The target is a phosphatidylethanolamine-binding protein from Xanthomonadales.

Target sequence: MRRLPLWLCLSMAPLAALAAQGFVLDSPTLTADGRMPLVNVYTRCGGGNQSPALRWHDPPAGTKSYAVTMYDPDADFWHWIAYDIAVGAHGLNAGAGTPHNGDAPGDTEQPRNDFGDAGYSGPCPPPGKPHHYVFTVYALDVPELGIQAHFSRKAALAGIERHALAKATLTVVWGR

Starting minibinder: QEETKAERKARRLAYFLYAAKEKLEDLLKDFEETGGSGESIEALIDFAADFAEKFADLLKQLAEE

Every structure and outcome described here is a computed prediction, and none has been verified by measurement.

## Step 1: Y15→N and Y18→M

Swapping Y15→N and Y18→M in the binder's first helix was a probable impairment. The aromatic rings gave way to a small amide and a flexible, sulfur-containing chain. Neither the starting design nor the variant could be placed reliably on the target, so no contacts explained the drop. The starting design stayed as the current lead.

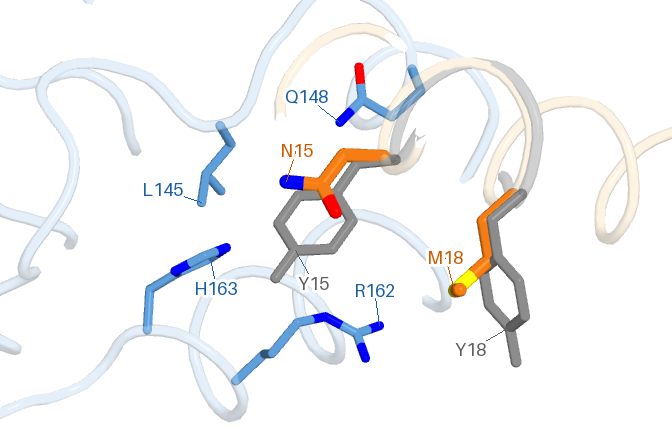
Y15→N and Y18→M, with the old binder laid onto the new pose, old side chains in gray, new ones in orange, and target L145, Q148, R162 and H163 in blue. In every panel, a dashed line is a polar contact in that particular model; the description keeps to bonds found in a majority of the models.

## Step 2: K54→H

Against the current lead, K54→H in the second helix likely lost on predicted binding. Histidine is shorter than lysine and mostly uncharged, but with the docking uncertain before and after, the cause was unclear.

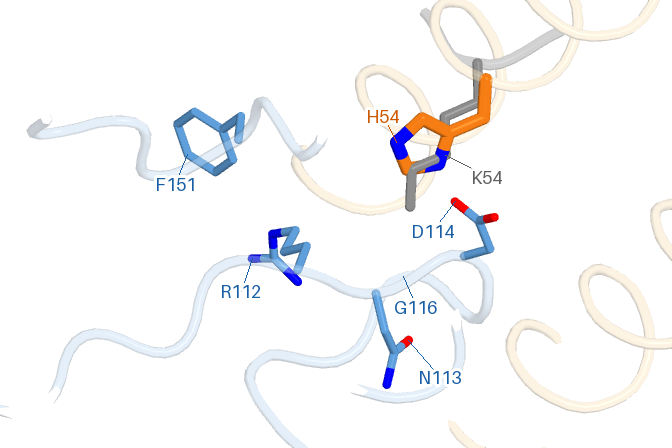
K54→H, with target R112, N113, D114, G116 and F151.

## Step 3: K23→H

According to the prediction, K23→H made the binder worse at holding the target. This was the same chemical change in the first helix, again without a trustworthy pose to interpret it.

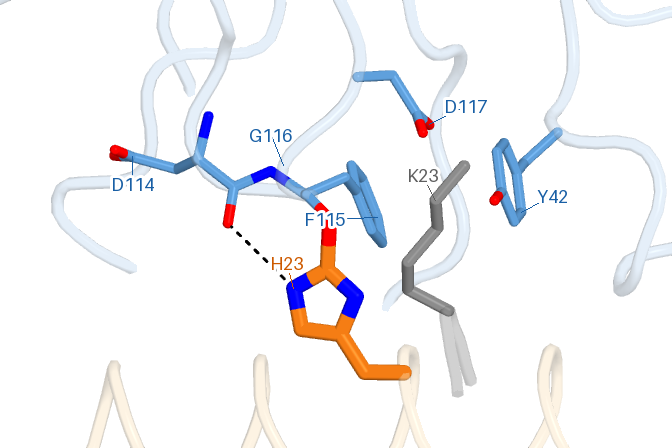
K23→H, with target Y42, D114, F115, G116 and D117.

## Step 4: Y18→V

The Y18→V variant was predicted to bind worse. Valine offers less surface than tyrosine and is less comfortable in a helix. Either could have mattered, though the binder's placement remained unresolved.

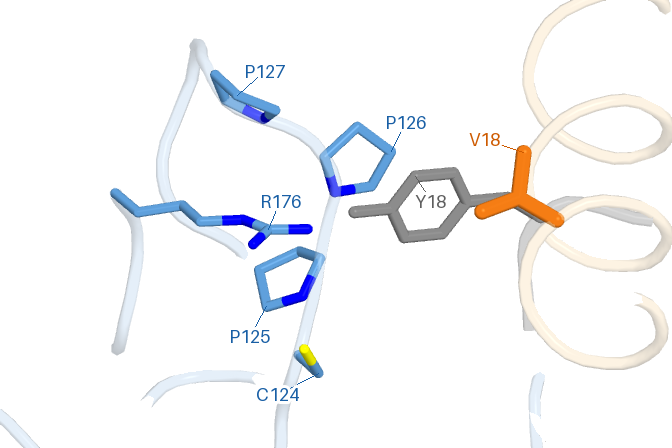
Y18→V, with target C124, P125, P126, P127 and R176.

## Step 5: K54→D

K54→D was a probable impairment. It reversed a charge on the second helix and gave no dependable pose. Both replacements for K54 had now fared worse, suggesting that lysine's positive charge or reach was useful.

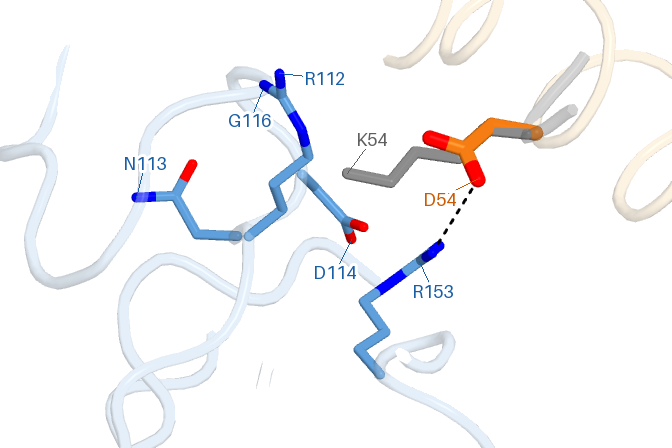
K54→D, with target R112, N113, D114, G116 and R153.

## Step 6: E22→S

E22→S in the first helix likely tied with the current lead on modelled binding. Trading glutamate for a small, neutral side chain left the docking unsettled, and the starting sequence was kept.

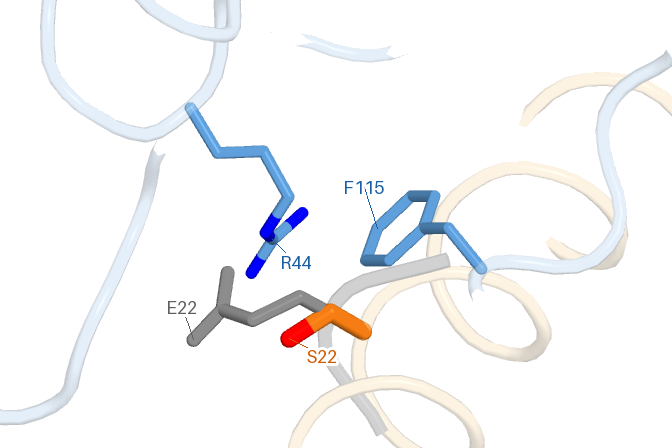
E22→S, with target R44 and F115.

## Step 7: F16→Y and A20→S

Together, F16→Y and A20→S were predicted to make the binder better at holding the target. With these first-helix swaps, a well-defined complex appeared for the first time. Binder Y16 rested against target F77, a natural pairing of aromatic rings, while binder S20 had no consistent partner on the target.

It is tempting to credit the tyrosine, but each swap added a hydroxyl and neither was tried alone. Both were carried forward in the new lead.

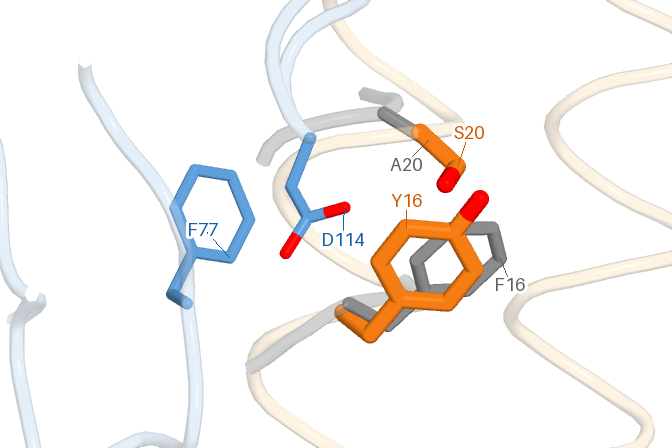
F16→Y and A20→S, with target F77 and D114.

## Step 8: D57→E

With D57→E in the second helix, the computed binding was far worse. Binder D57 had formed a salt bridge with target K154, and after the swap the complex could no longer be placed with confidence. Glutamate keeps the charge but adds a methylene group, so charge alone was apparently not enough here.

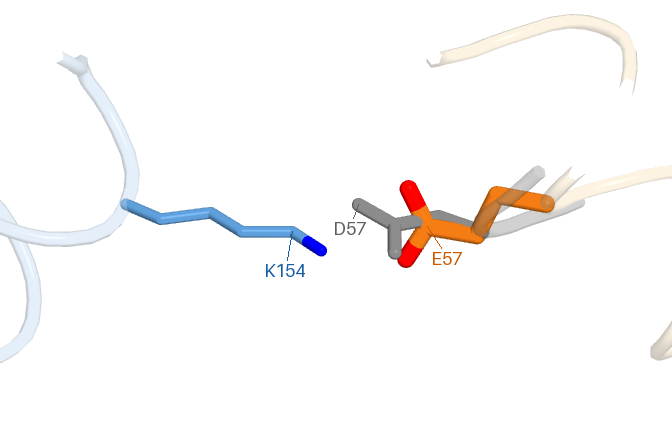
D57→E, with target K154.

## Step 9: R12→S and D50→K

Combining R12→S and D50→K was probably a large impairment. On the first helix, R12 had hydrogen-bonded to the backbone of target P73 and lain against target A75 and D76. On the second, D50 had packed against target R112 and formed a salt bridge with it.

The variant had no reliable pose. Serine may have been too small to replace arginine, and lysine may have been repelled by target R112, but this step could not separate the effects.

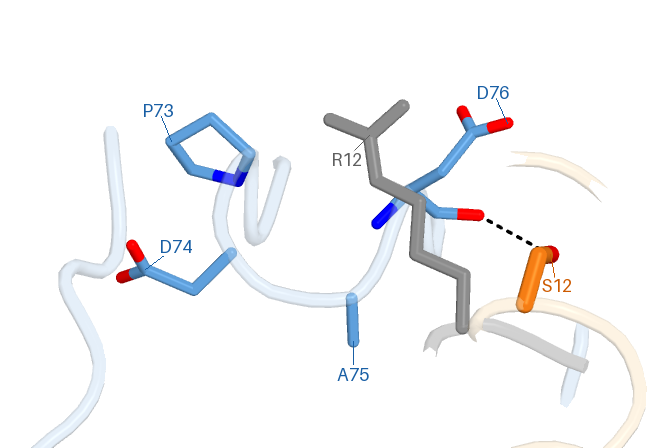
R12→S, with target P73, D74, A75 and D76.

## Step 10: E22→Q

Against the current lead, E22→Q likely won on predicted binding. In the first helix, E22 had touched target R44 and F115. Q22 kept only the R44 contact, while binder Y15 gained packing against target H131.

Removing a negative charge beside an arginine might look costly, but the glutamate had made no salt bridge there. A neutral amide of similar size may have let the helix settle more favorably. The swap joined the lead.

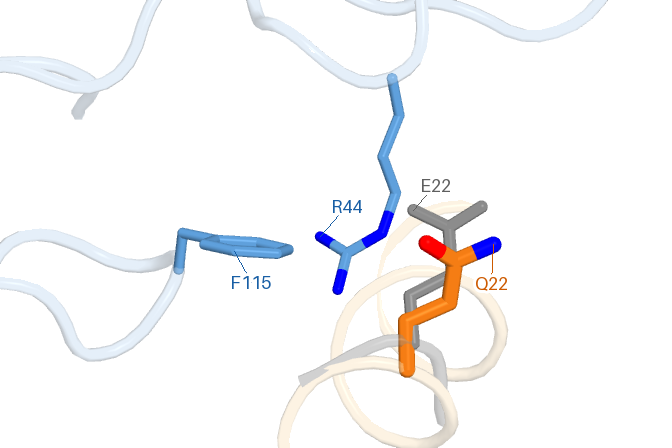
E22→Q, with target R44 and F115.

## Step 11: Y18→F

By the prediction, Y18→F left the binder about as good at holding the target as before. This first-helix tyrosine had only grazed target R176, whereas phenylalanine packed against target P126. Elsewhere, binder Q61 lost a hydrogen bond to target D76.

The gain and loss may have offset each other. Alongside the earlier valine result, the tie suggested that the ring mattered more than its hydroxyl. The lead kept Y18.

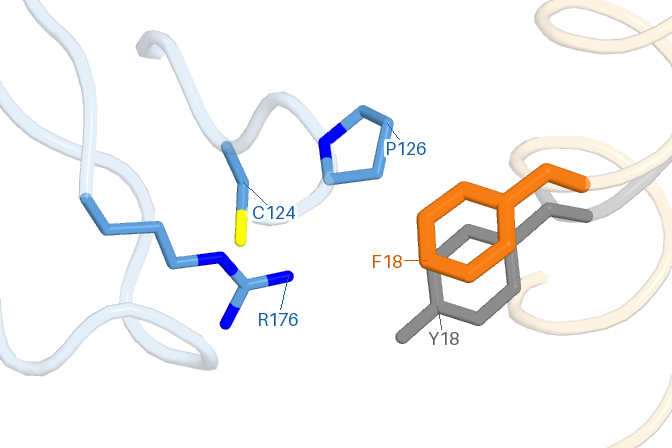
Y18→F, with target C124, P126 and R176.

## Step 12: Y16→K and D50→E

The variant carrying Y16→K and D50→E was expected to bind far worse. Binder position 16 gave up its aromatic contact with target F77, and the lysine instead engaged target D76 through packing, a salt bridge and a hydrogen bond to its backbone. Binder D50 had formed salt bridges with target R112 and R153, but E50 merely brushed target R112 and G116.

The changes spread. Binder E25 gained a salt bridge with target R44, and binder D26 a hydrogen bond to target Y42. Meanwhile, binder D46 lost its packing against target R112, and binder K54 lost both its hydrogen bond to the target's D76 backbone and its packing against target D114. The new polar contacts seemingly could not replace the old arrangement, though neither swap could be blamed alone. Both were discarded.

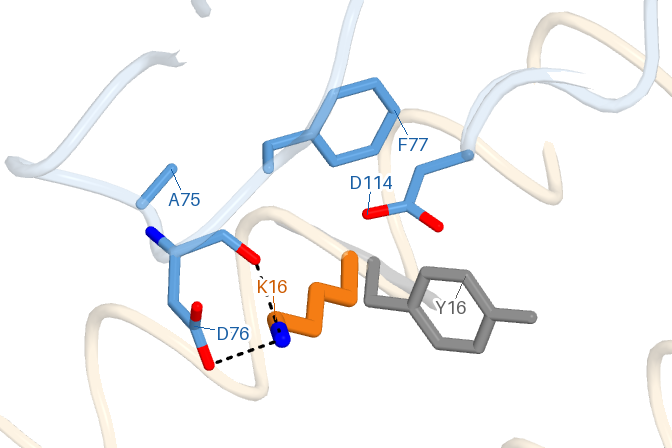
Y16→K, with target A75, D76, F77 and D114.

## Step 13: R11→M and D57→G

R11→M with D57→G was a probable impairment, and a severe one. In the first helix, R11 had donated a hydrogen bond to the backbone of target D74, which methionine's side chain cannot do. Binder D57 had no persistent target contact in the current lead, but glycine could have destabilized the second helix. The variant's docking was too uncertain to tell which mattered.

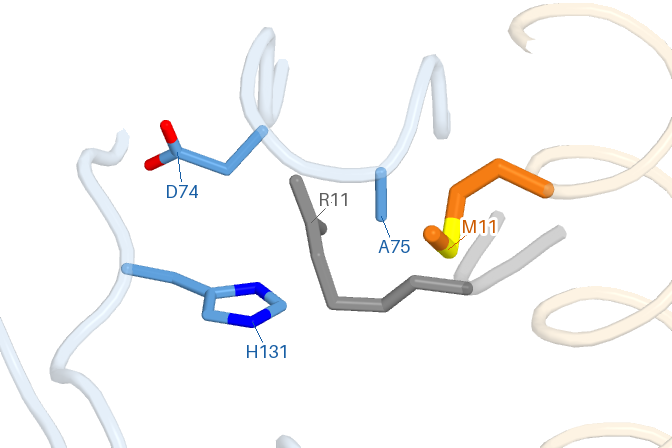
R11→M, with target D74, A75 and H131.

## Step 14: R12→F

R12→F likely beat the current lead on modelled binding. This first-helix position lost its hydrogen bond to the backbone of target P73, but its packing spread from target A75 and D76 to include D74. Binder D50 also regained packing against target R112, while binder Q61 lost its hydrogen bond to target D76.

A loop rich in aspartate might seem to call for arginine. Yet its backbone and alanine also offer a surface for a flat ring, and that fit may have outweighed the lost hydrogen bonds. F12 was carried forward.

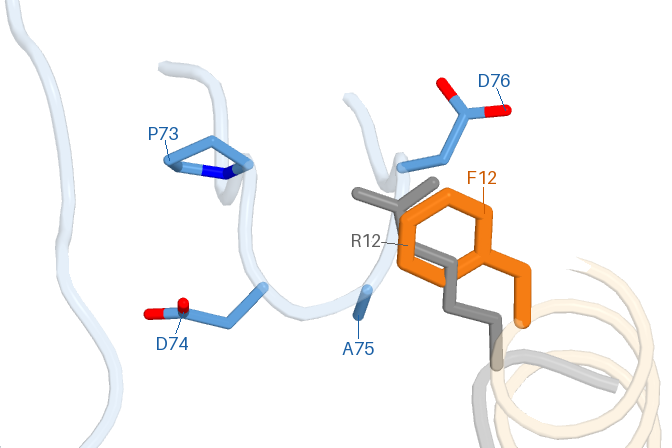
R12→F, with target P73, D74, A75 and D76.

## Step 15: D26→E

According to the prediction, D26→E made the binder better at holding the target. D26, on the first helix, had formed a salt bridge with target R44. Glutamate preserved it while adding a hydrogen bond to target Y42 and packing against target F115. Binder D50 lost its packing against target R112 but kept the salt bridge.

The same lengthening that had hurt at binder position 57 seemed here to bring new partners within reach. This variant became the current lead.

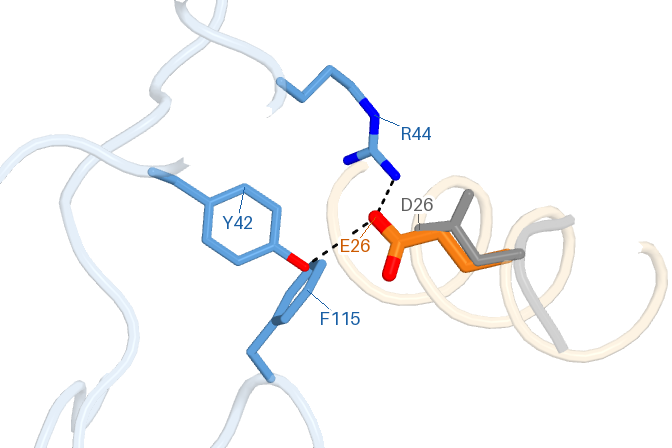
D26→E, with target Y42, R44 and F115.

## Step 16: D50→K

With D50→K alone, the interface was predicted to bind far worse. The second-helix aspartate's salt bridges to target R112 and R153 disappeared. Lysine lay against target R112, N113, D114 and G116, hydrogen-bonding to the N113 backbone and forming a salt bridge with D114.

However, binder K50 and K54 both ended up near the positive charge of target R153. Binder E26 also lost its packing against target F115, although binder E25 gained a salt bridge with target R44. Replacing attraction with repulsion probably cost more than the new contacts returned, and the lead kept D50.

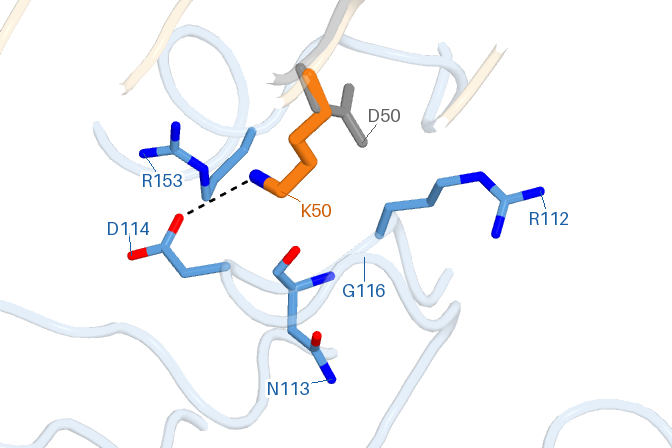
D50→K, with target R112, N113, D114, G116 and R153.

## Step 17: E26→F

E26→F was probably a major impairment. The first-helix glutamate's hydrogen bond to target Y42, salt bridge with target R44 and packing against target F115 all vanished, leaving the ring in only glancing contact with target R112. This site appeared to depend on a carboxylate, for which hydrophobic bulk was no substitute. The swap was dropped.

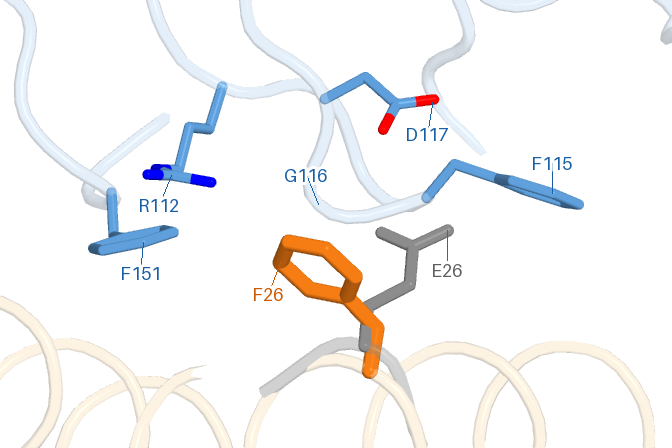
E26→F, with the old binder laid onto the new pose and target R112, F115, G116, D117 and F151 shown.

## What the predictions favor

The best design came from step 15 and carried R12→F, F16→Y, A20→S, E22→Q and D26→E. It had a confidently modelled interface and was predicted to bind far better than the start.

Final minibinder: QEETKAERKARFLAYYLYASKQKLEELLKDFEETGGSGESIEALIDFAADFAEKFADLLKQLAEE

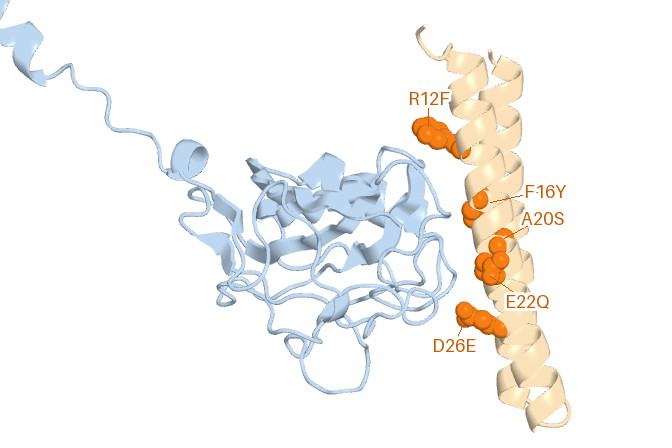
The whole final complex, with the target in pale blue, the binder in pale orange and the side chains that differ from the start as orange spheres.

On the binder's first helix, the predictions favor a cluster of aromatic side chains. F12 covered target D74, A75 and D76, Y15 lay against target A75, F77, P125, P126 and H131, and Y16 met target F77. Binder Y18 touched target P126 and hydrogen-bonded to target R176, though phenylalanine had served about equally in an earlier lead. Beside these rings, the binder's small A19 fitted against target F77 and F115.

Around that cluster, they favor polar side chains with enough reach. Binder R11 hydrogen-bonded to the target's D74 backbone, neutral Q22 hydrogen-bonded to target R44, and K23 paired with target D117. Glutamate suited binder position 26, where it reached target Y42, R44 and F115.

On the second helix, they favor matched charges. Binder D46 paired with target R112, D50 with target R112 and R153, and K54 with target D114. Binder D57 formed a salt bridge with target K154, against which binder E53 also packed.

The predictions argue against a positive charge at binder position 50, a longer acid at 57, a hydrophobic ring at 26, valine at 18, and giving up the lysines at 23 or 54. Overall, they favor rings against the target's D74–F77 stretch and nearby prolines, with acids of the appropriate length facing its R44, R112, R153 and K154.